Designing a nanobody against a GatB/YqeY domain-containing protein

The site on this target, a GatB/YqeY domain-containing protein from the Terrabacteria group, poses a problem in mixed chemistry. Methionine, isoleucine and glycine form a greasy, largely helical patch, and beside it runs a helix bearing lysine, arginine and amide side chains. A binder has to cover the first while giving the second suitable polar partners. All structures and binding effects described here come from computation, and none has been measured.

Target sequence: MEKAEQEIKILNEFLPQQLSAEELRVLVQEAVQESGASSMAEIGKVMGALMPKIRGRADGKQANQIVRELLGAE

Starting nanobody sequence: QVQLVESGGGLVQPGGSLRLSCAASGITSDDYDMGWYRQAPGKQRELVARSFSDGGTYYADSVKGRFTISRDNDKSTVYLQMNSLKPEDTAVYYCNIFDFSGDSYGVKISWGQGTQVTVSS

Backbone model:
């Protein structure tokens, strides 16, 4: 337990700097524009364009929620 | 690894009903979106309905009022109740998952092998 927790701390020191919600929203808007998506029917295209842009710097669930908001699926 | 098993497809007369099931295995939480796409011969695959992890849903305009997506988190299973079926609904229906569990900095996307729905008299 204690040793595993220390190993997790060491690994976390190498994680990329995380995006703010505002920074993530900008990248989502770029992915929507690049994919040409205009509706929820195209959410997979947006997520495919978005994942390389965030590359471990943002929560995938949070990113997906922002994509939903921009495509209008509430 | 997430695996998807679809069932419930078949042959039905116009106006009939079918219920599709998609059971996911290999997921560890309720943090997933699951949905159904369909592809008719010579057509592009289109999103039909989607169940989001927060309880929201999406339906394509062509199926609103006729199809209902529902979710059983205890079984990691999503259902598509298809009523008032039309010949235009004939397609292979594919289950799809966006899995947000596990490595939180990505989305794992998986597809089922598909189940045939044929609406014909």
């Amino acid at each position: 337990m204690e040793k595993a927790e220390q190993e997790i701390k060491i690994l976390n020191e190498f994680l990329p700097q995380q995006l703010s919600a505002e920074e993530l929203r900008v990248l989502v808007q770029e992915a929507v524009q690049e994919s040409g998506a205009s509706s929820m029917a195209e959410i997979g295209k947006v997520m495919g364009a978005l994942m390389p842009k965030i590359r471990g710097r943002a929560d995938g669930k949070q990113a997906n929620q922002i994509v939903r908001e921009l495509l209008g699926a509430e | 690894q997430v695996q998807l098993v679809e069932s419930g497809g078949g042959l039905v007369q116009p106006g009939g009903s079918l219920r599709l099931s998609c059971a996911a295995s290999g997921i560890t939480s309720d943090d997933y979106d699951m949905g159904w796409y369909r592809q008719a011969p010579g057509k592009q695959r289109e999103l039909v309905a989607r169940s989001f992890s927060d309880g929201g849903t999406y339906y394509a305009d062509s199926v609103k009022g006729r199809f209902t997506i529902s979710r059983d988190n205890d079984k990691s299973t999503v259902y598509l109740q298809m009523n008032s079926l039309k010949p235009e609904d004939t397609a292979v229906y594919y289950c799809n998952i966006f899995d947000f569990s596990g490595d939180s900095y990505g989305v794992k996307i998986s597809w089922g092998q598909g189940t045939q729905v044929t609406v014909s008299s």

Numbering is sequential along each chain and follows no antibody scheme. Target residues are labelled as such, and all others belong to the nanobody. Each mutant is built on and compared with the reference, the best design so far, which is initially the starting nanobody.

Mutant 1. F100S and S104L both lie in CDR3, where F100 rests against target G60, K61 and N64, and S104 grazes target A58, D59 and G60. With these substitutions, the binder likely ranks below the reference. The model cannot place it reliably, so there are no new contacts to read. Serine probably leaves bare the surface that the ring covered, though the leucine may also contribute.

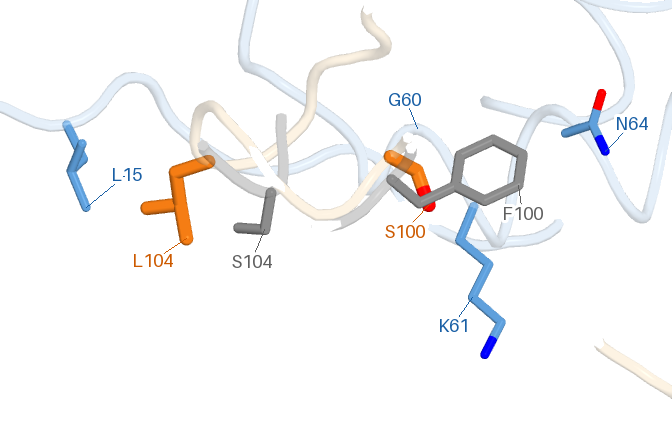
F100S and S104L on the reference pose near target G60, K61 and N64, with old side chains gray, new ones orange and target residues blue. Here and below, any dashes link polar atoms that lie close in one sampled model; the text goes by what most predictions agree on, which may be fewer bonds.

Mutant 2. Y58L changes a CDR2 residue lying against target M40. In CDR3, F98N replaces a ring touching target I43 and M47, and Y105M one touching target G56 and A58. Due to these changes, the interaction is predicted to be undermined. No dependable pose emerges. One suspect is asparagine, whose amide would give up water for hydrophobic neighbours that offer little in return.

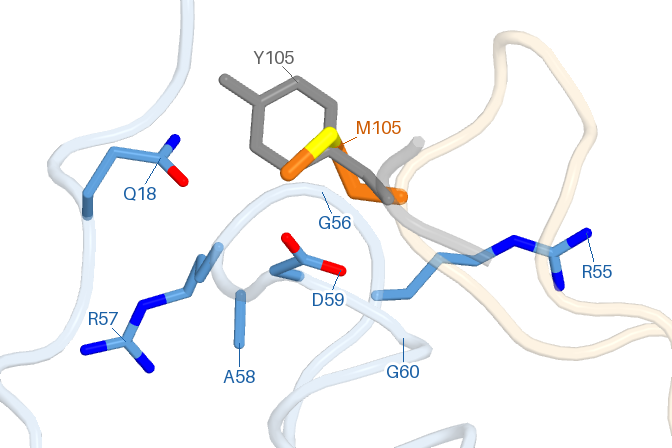
Y105M beside target R55, G56, R57 and A58.

Mutant 3. F52Q and D54T alter CDR2, where F52 leans on target R68 and D54 forms a salt bridge with it. Predicted binding after the pair is weaker. The mutant's position on the target becomes uncertain. An aromatic face and a carboxylate are both good partners for arginine, and losing them together plausibly loosens this end of the interface.

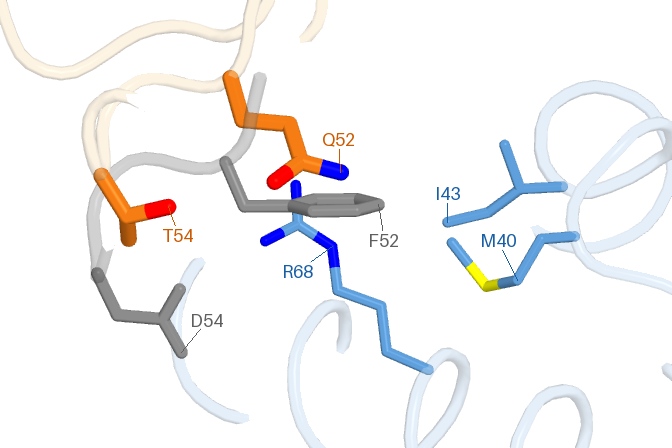
F52Q and D54T near target M40, I43 and R68.

Mutant 4. D54Y replaces the acid paired with target R68, G56E adds a side chain at a CDR2 position without lasting contact, and Y105W enlarges the ring beside target G56 and A58. With all three, the binder likely ranks below the reference. Its pose is unresolved. If the lost salt bridge is responsible, an acid two positions along apparently cannot stand in for it.

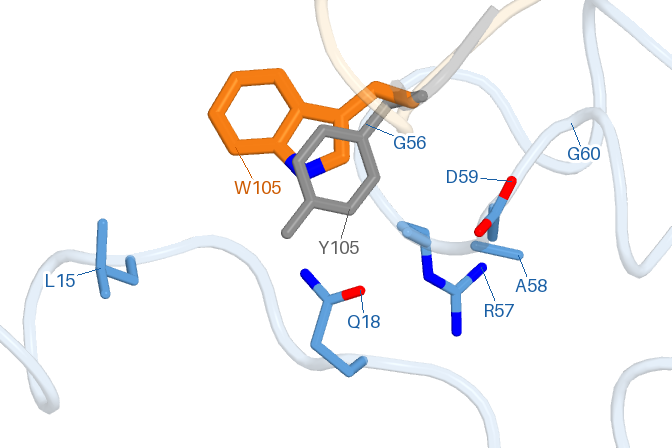
Y105W near target G56, R57, A58 and D59.

Mutant 5. D54M again removes the charge facing target R68, G56I branches the noncontacting glycine, and S104Y adds a ring at the fringe of target A58, D59 and G60. The interaction is expected to suffer as a result. No trustworthy complex is found. Three different replacements of D54 have now accompanied losses, which suggests that its charge matters, although none was made alone.

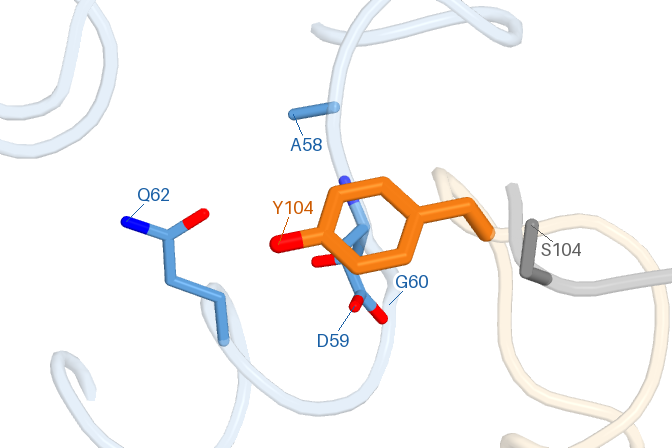
S104Y on the reference pose beside target A58, D59, G60 and Q62.

Mutant 6. F98I, F100L and Y105S remove three CDR3 rings. F98 touches target I43 and M47, F100 touches target G60, K61 and N64, and Y105 touches target G56 and A58. Modelled binding afterwards is about the same, and the reference stays. I98 keeps target I43, L100 keeps target K61 and N64, and S105 makes no lasting contact. Framework Y37 now meets target A41 and hydrogen-bonds to its backbone, while R50 in CDR2 reaches target I43. Aliphatic side chains seem adequate at 98 and 100, perhaps because the added contacts offset those lost.

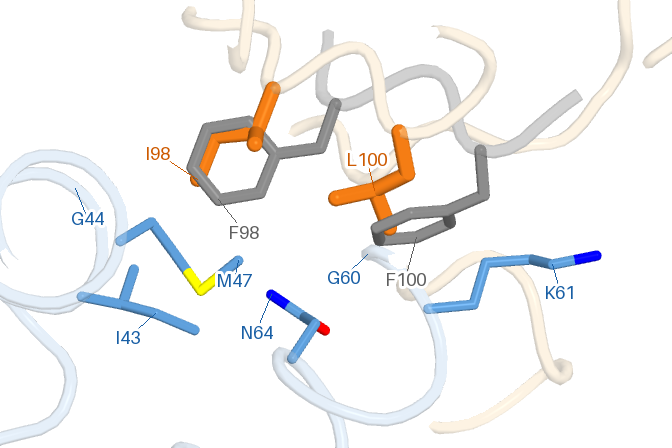
F98I and F100L with target I43, M47, G60, K61 and N64.

Mutant 7. F98L changes the ring against target I43 and M47, and S104P stiffens the loop where it brushes target A58, D59 and G60. With this pair, the binder likely ranks alongside the reference, which is retained. L98 touches target I43, and P104 has no persistent partner. The Y37 hydrogen bond to target A41 and the R50 contact with target I43 reappear, hinting that a smaller hydrophobe at 98 lets neighbouring residues approach.

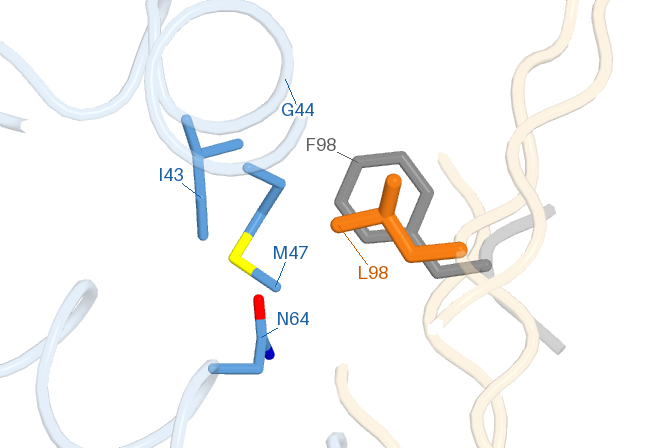
F98L near target I43, G44, M47 and N64.

Mutant 8. D33Y replaces a CDR1 acid that hydrogen-bonds to target N64, and F52S removes the ring against target R68. Due to these substitutions, the modelled interaction is undermined. The binder has no well-defined placement. Tyrosine may be too long to reproduce the hydrogen bond and serine too small to cover the arginine, but the effects cannot be separated.

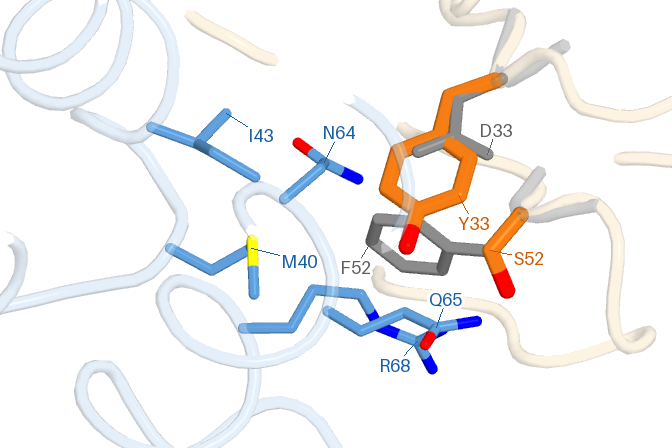
D33Y and F52S on the reference pose near target N64, Q65 and R68.

Mutant 9. D33Q lengthens and neutralises the partner of target N64, while F100N puts an amide in place of the ring over target G60, K61 and N64. Binding after these changes is computed to be weaker. No reliable pose results. Although these target residues look polar, a glycine backbone and a lysine's carbon chain offer nonpolar surface, which asparagine probably covers less well than phenylalanine or leucine.

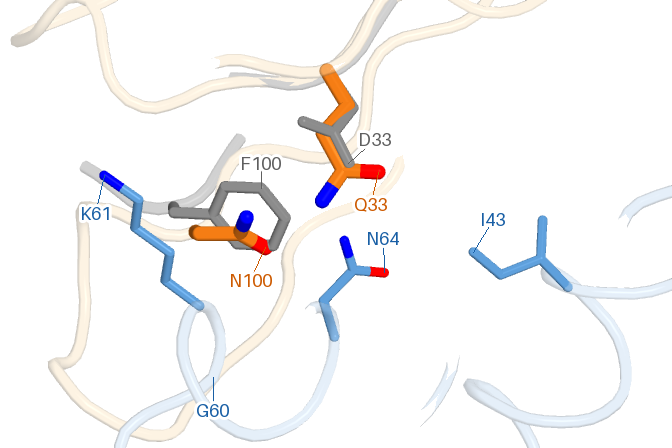
D33Q and F100N on the reference pose with target G60, K61 and N64.

Mutant 10. F98S replaces the ring on target I43 and M47, F100D the ring on target G60, K61 and N64, and S104Y the serine skimming target A58, D59 and G60. With these three, the binder likely falls below the reference. The model settles on no binding geometry. Aspartate might seem a natural partner for target K61, but any attraction apparently fails to offset the other changes, including the loss of two hydrophobes.

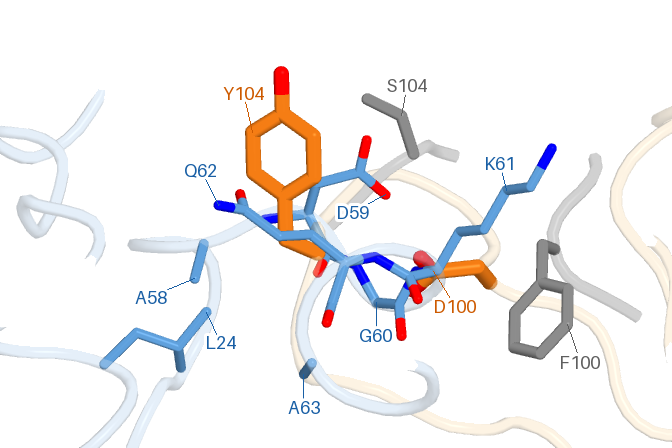
F100D and S104Y on the reference pose near target A58, D59, G60 and K61.

Mutant 11. G56S alters the noncontacting CDR2 glycine, F98D charges the position facing target I43 and M47, and S104P changes the light contact with target A58, D59 and G60. The predicted interaction is undermined by this set. Its geometry is uncertain. Because S104P was tolerated alongside F98L, the cost of burying a carboxylate at 98 is the likelier explanation, though G56S is not excluded.

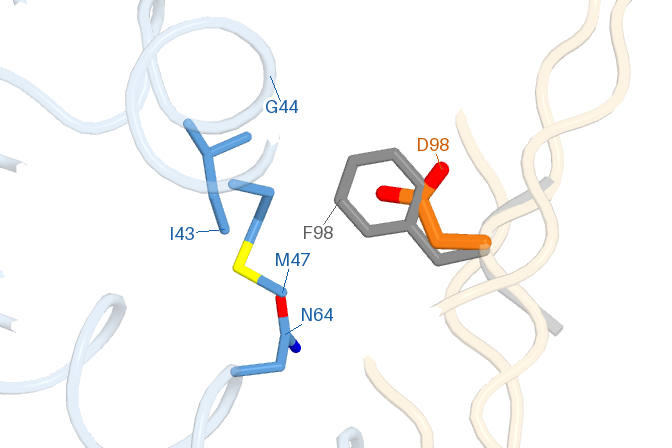
F98D on the reference pose near target I43, G44 and M47.

Mutant 12. G56S returns at the position with no steady partner, now with Y58D, which replaces the ring on target M40. Expected binding after the pair is weaker. The model again finds no convincing placement. Aspartate is a poor companion for methionine, and the glycine may also permit a CDR2 turn that other residues strain.

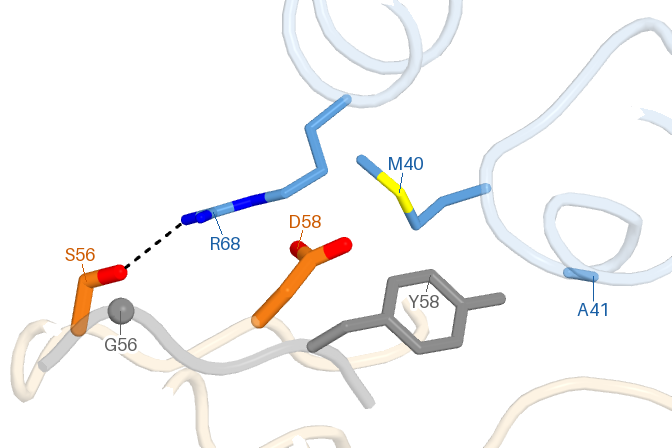
G56S and Y58D near target M40, A41 and R68.

Mutant 13. S53F enlarges a CDR2 residue that only grazes target K61. F98I changes the ring on target I43 and M47, and F100W expands the one on target G60, K61 and N64. With these substitutions, the binder likely ranks far above the reference, and it becomes the new reference.

The pose shifts. F53 lies against target K61, N64 and Q65, I98 adds target G44 to the earlier partners of F98, and W100 keeps those of F100 while reaching target M47 and M51. D30 in CDR1 gains a salt bridge with target K61, and Y37 touches target A41 and hydrogen-bonds to its backbone, while Y105 leaves target G56. The broad indole plausibly bridges the greasy patch and the polar helix, with F53 extending the coverage. F98I also appeared in a neutral mutant, but no single substitution can be credited.

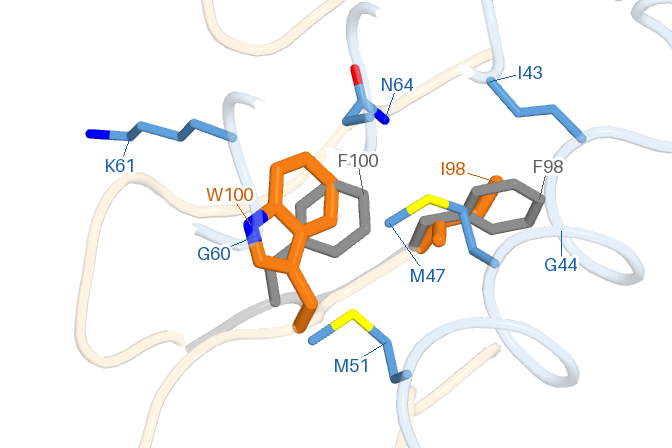
F98I and F100W with target I43, G44, M47, M51, K61 and N64, the earlier binder laid onto the new pose.

Mutant 14. D30W replaces the acid paired with target K61, Y58W enlarges the ring on target M40, and V107Y enlarges a CDR3 residue against target M47, G48 and M51. Due to these changes, the interaction is predicted to be severely undermined. No credible pose remains. A salt bridge is sacrificed, and the larger side chains may crowd the interface, particularly where valine sits close to a helix glycine.

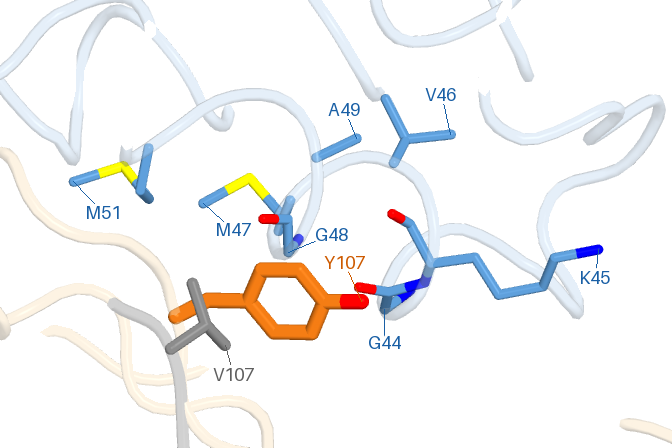
V107Y on the reference pose near target M47, G48 and M51.

Mutant 15. D30N neutralises a partner of target K61. F52P removes the ring on target M40 and R68, and F53G the ring on target K61, N64 and Q65. Computed binding afterwards is much weaker. N30 and G53 make no lasting contact, P52 keeps only target R68, and V107 loses target G48, although Y105 picks up target R55. The loss of both charge pairing and aromatic coverage along the polar helix is the probable cause.

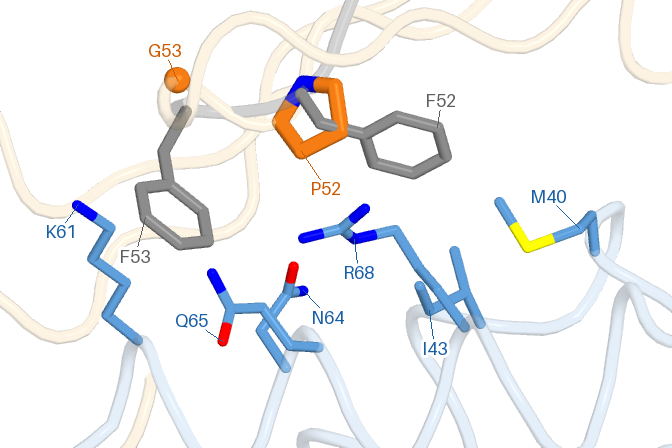
F52P and F53G with target M40, K61, N64, Q65 and R68.

Mutant 16. Y58V shortens the side chain on target M40, and I109Y puts a ring at the CDR3 position against target G44. With this pair, the binder likely ranks far below the reference. It cannot be positioned with confidence. Valine may fall short of the methionine, while tyrosine may be too bulky so near the target backbone.

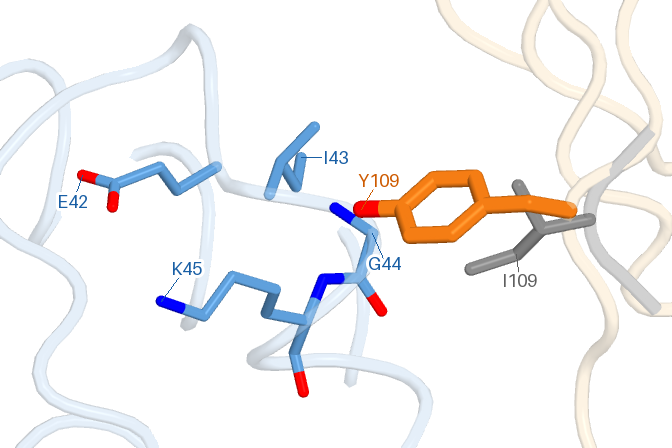
I109Y on the reference pose beside target E42, I43, G44 and K45.

Mutant 17. R50K changes the CDR2 arginine resting on target I43, and Y105G removes a ring that no longer has a steady partner. Due to these substitutions, the modelled interaction is reinforced, and this mutant becomes the reference. K50 only brushes target M40 and I43, and G105 lightly meets target M51, P52 and R55. Such faint contacts do not explain the gain, though reduced crowding or a more flexible CDR3 might.

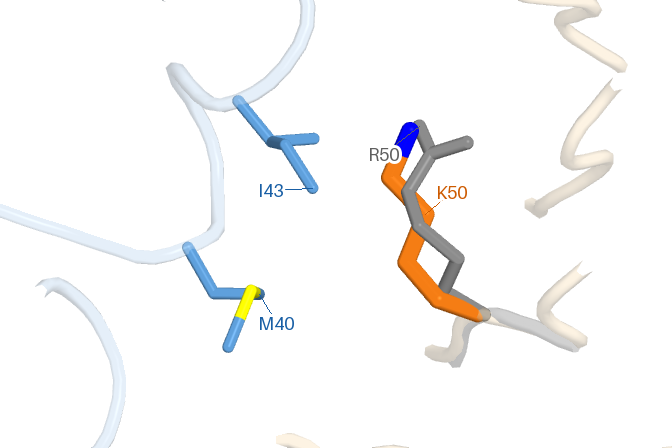
R50K beside target M40 and I43.

Mutant 18. D31N neutralises a CDR1 acid that forms a salt bridge with target K61, and S104R adds a positive charge where serine grazes target R55. Predicted binding after the pair is about the same, so neither is kept. N31 just skims target K61, and R104 just skims target P52. D30 may supply enough charge pairing by itself, and position 104 appears peripheral.

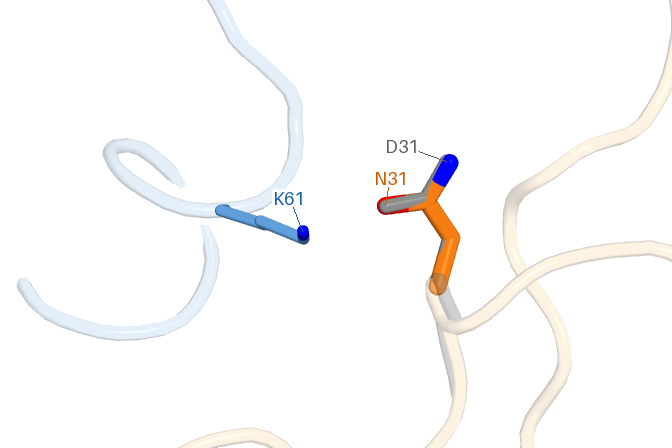
D31N beside target K61.

The best design overall is mutant 17, which carries R50K, S53F, F98I, F100W and Y105G. It is predicted to bind far better than the starting nanobody, and its interface is modelled with confidence.

Final nanobody sequence: QVQLVESGGGLVQPGGSLRLSCAASGITSDDYDMGWYRQAPGKQRELVAKSFFDGGTYYADSVKGRFTISRDNDKSTVYLQMNSLKPEDTAVYYCNIIDWSGDSGGVKISWGQGTQVTVSS

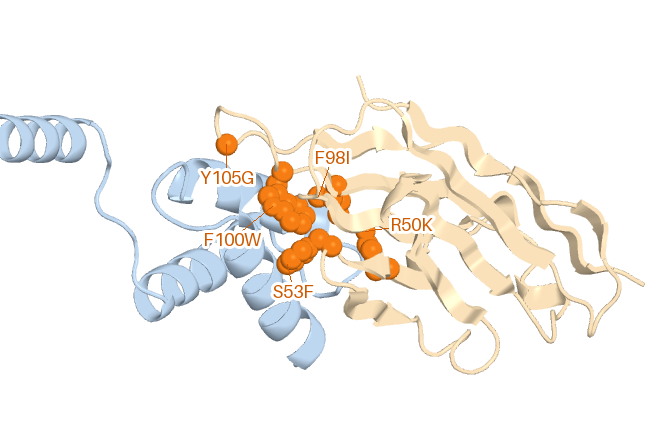
The final complex, with the target pale blue, the binder pale orange and side chains that differ from the start as orange spheres.

The predictions favor a hydrophobic centre of well-matched sizes. W100 spans target M47, M51, G60, K61 and N64, while compact, branched I98, V107 and I109 cover the helix from target I43 to M51, including its glycines. L47, F52 and Y58 meet target M40, and Y37 hydrogen-bonds to the backbone of target A41.

Along the polar helix, they favor acids accompanied by rings: D30 and D31 for target K61, D33 for target N64, and D54 for target Q65 and R68, with F53 and F52 lying against these same side chains. D31 looks the most dispensable of the acids. Lysine at 50 and glycine at 105 are favored as a pair, while 104 tolerates proline or arginine.

The changes to avoid, according to the predictions, are polar or charged residues at 98 and 100, removal of the rings at 52 and 53, and loss of the acids at 30, 33 and 54. Replacing G56 or Y58, or putting tyrosine at 107 or 109, also accompanies weaker modelled binding. Because every mutant combines substitutions, these preferences are inferred from patterns and remain unproven for any single position.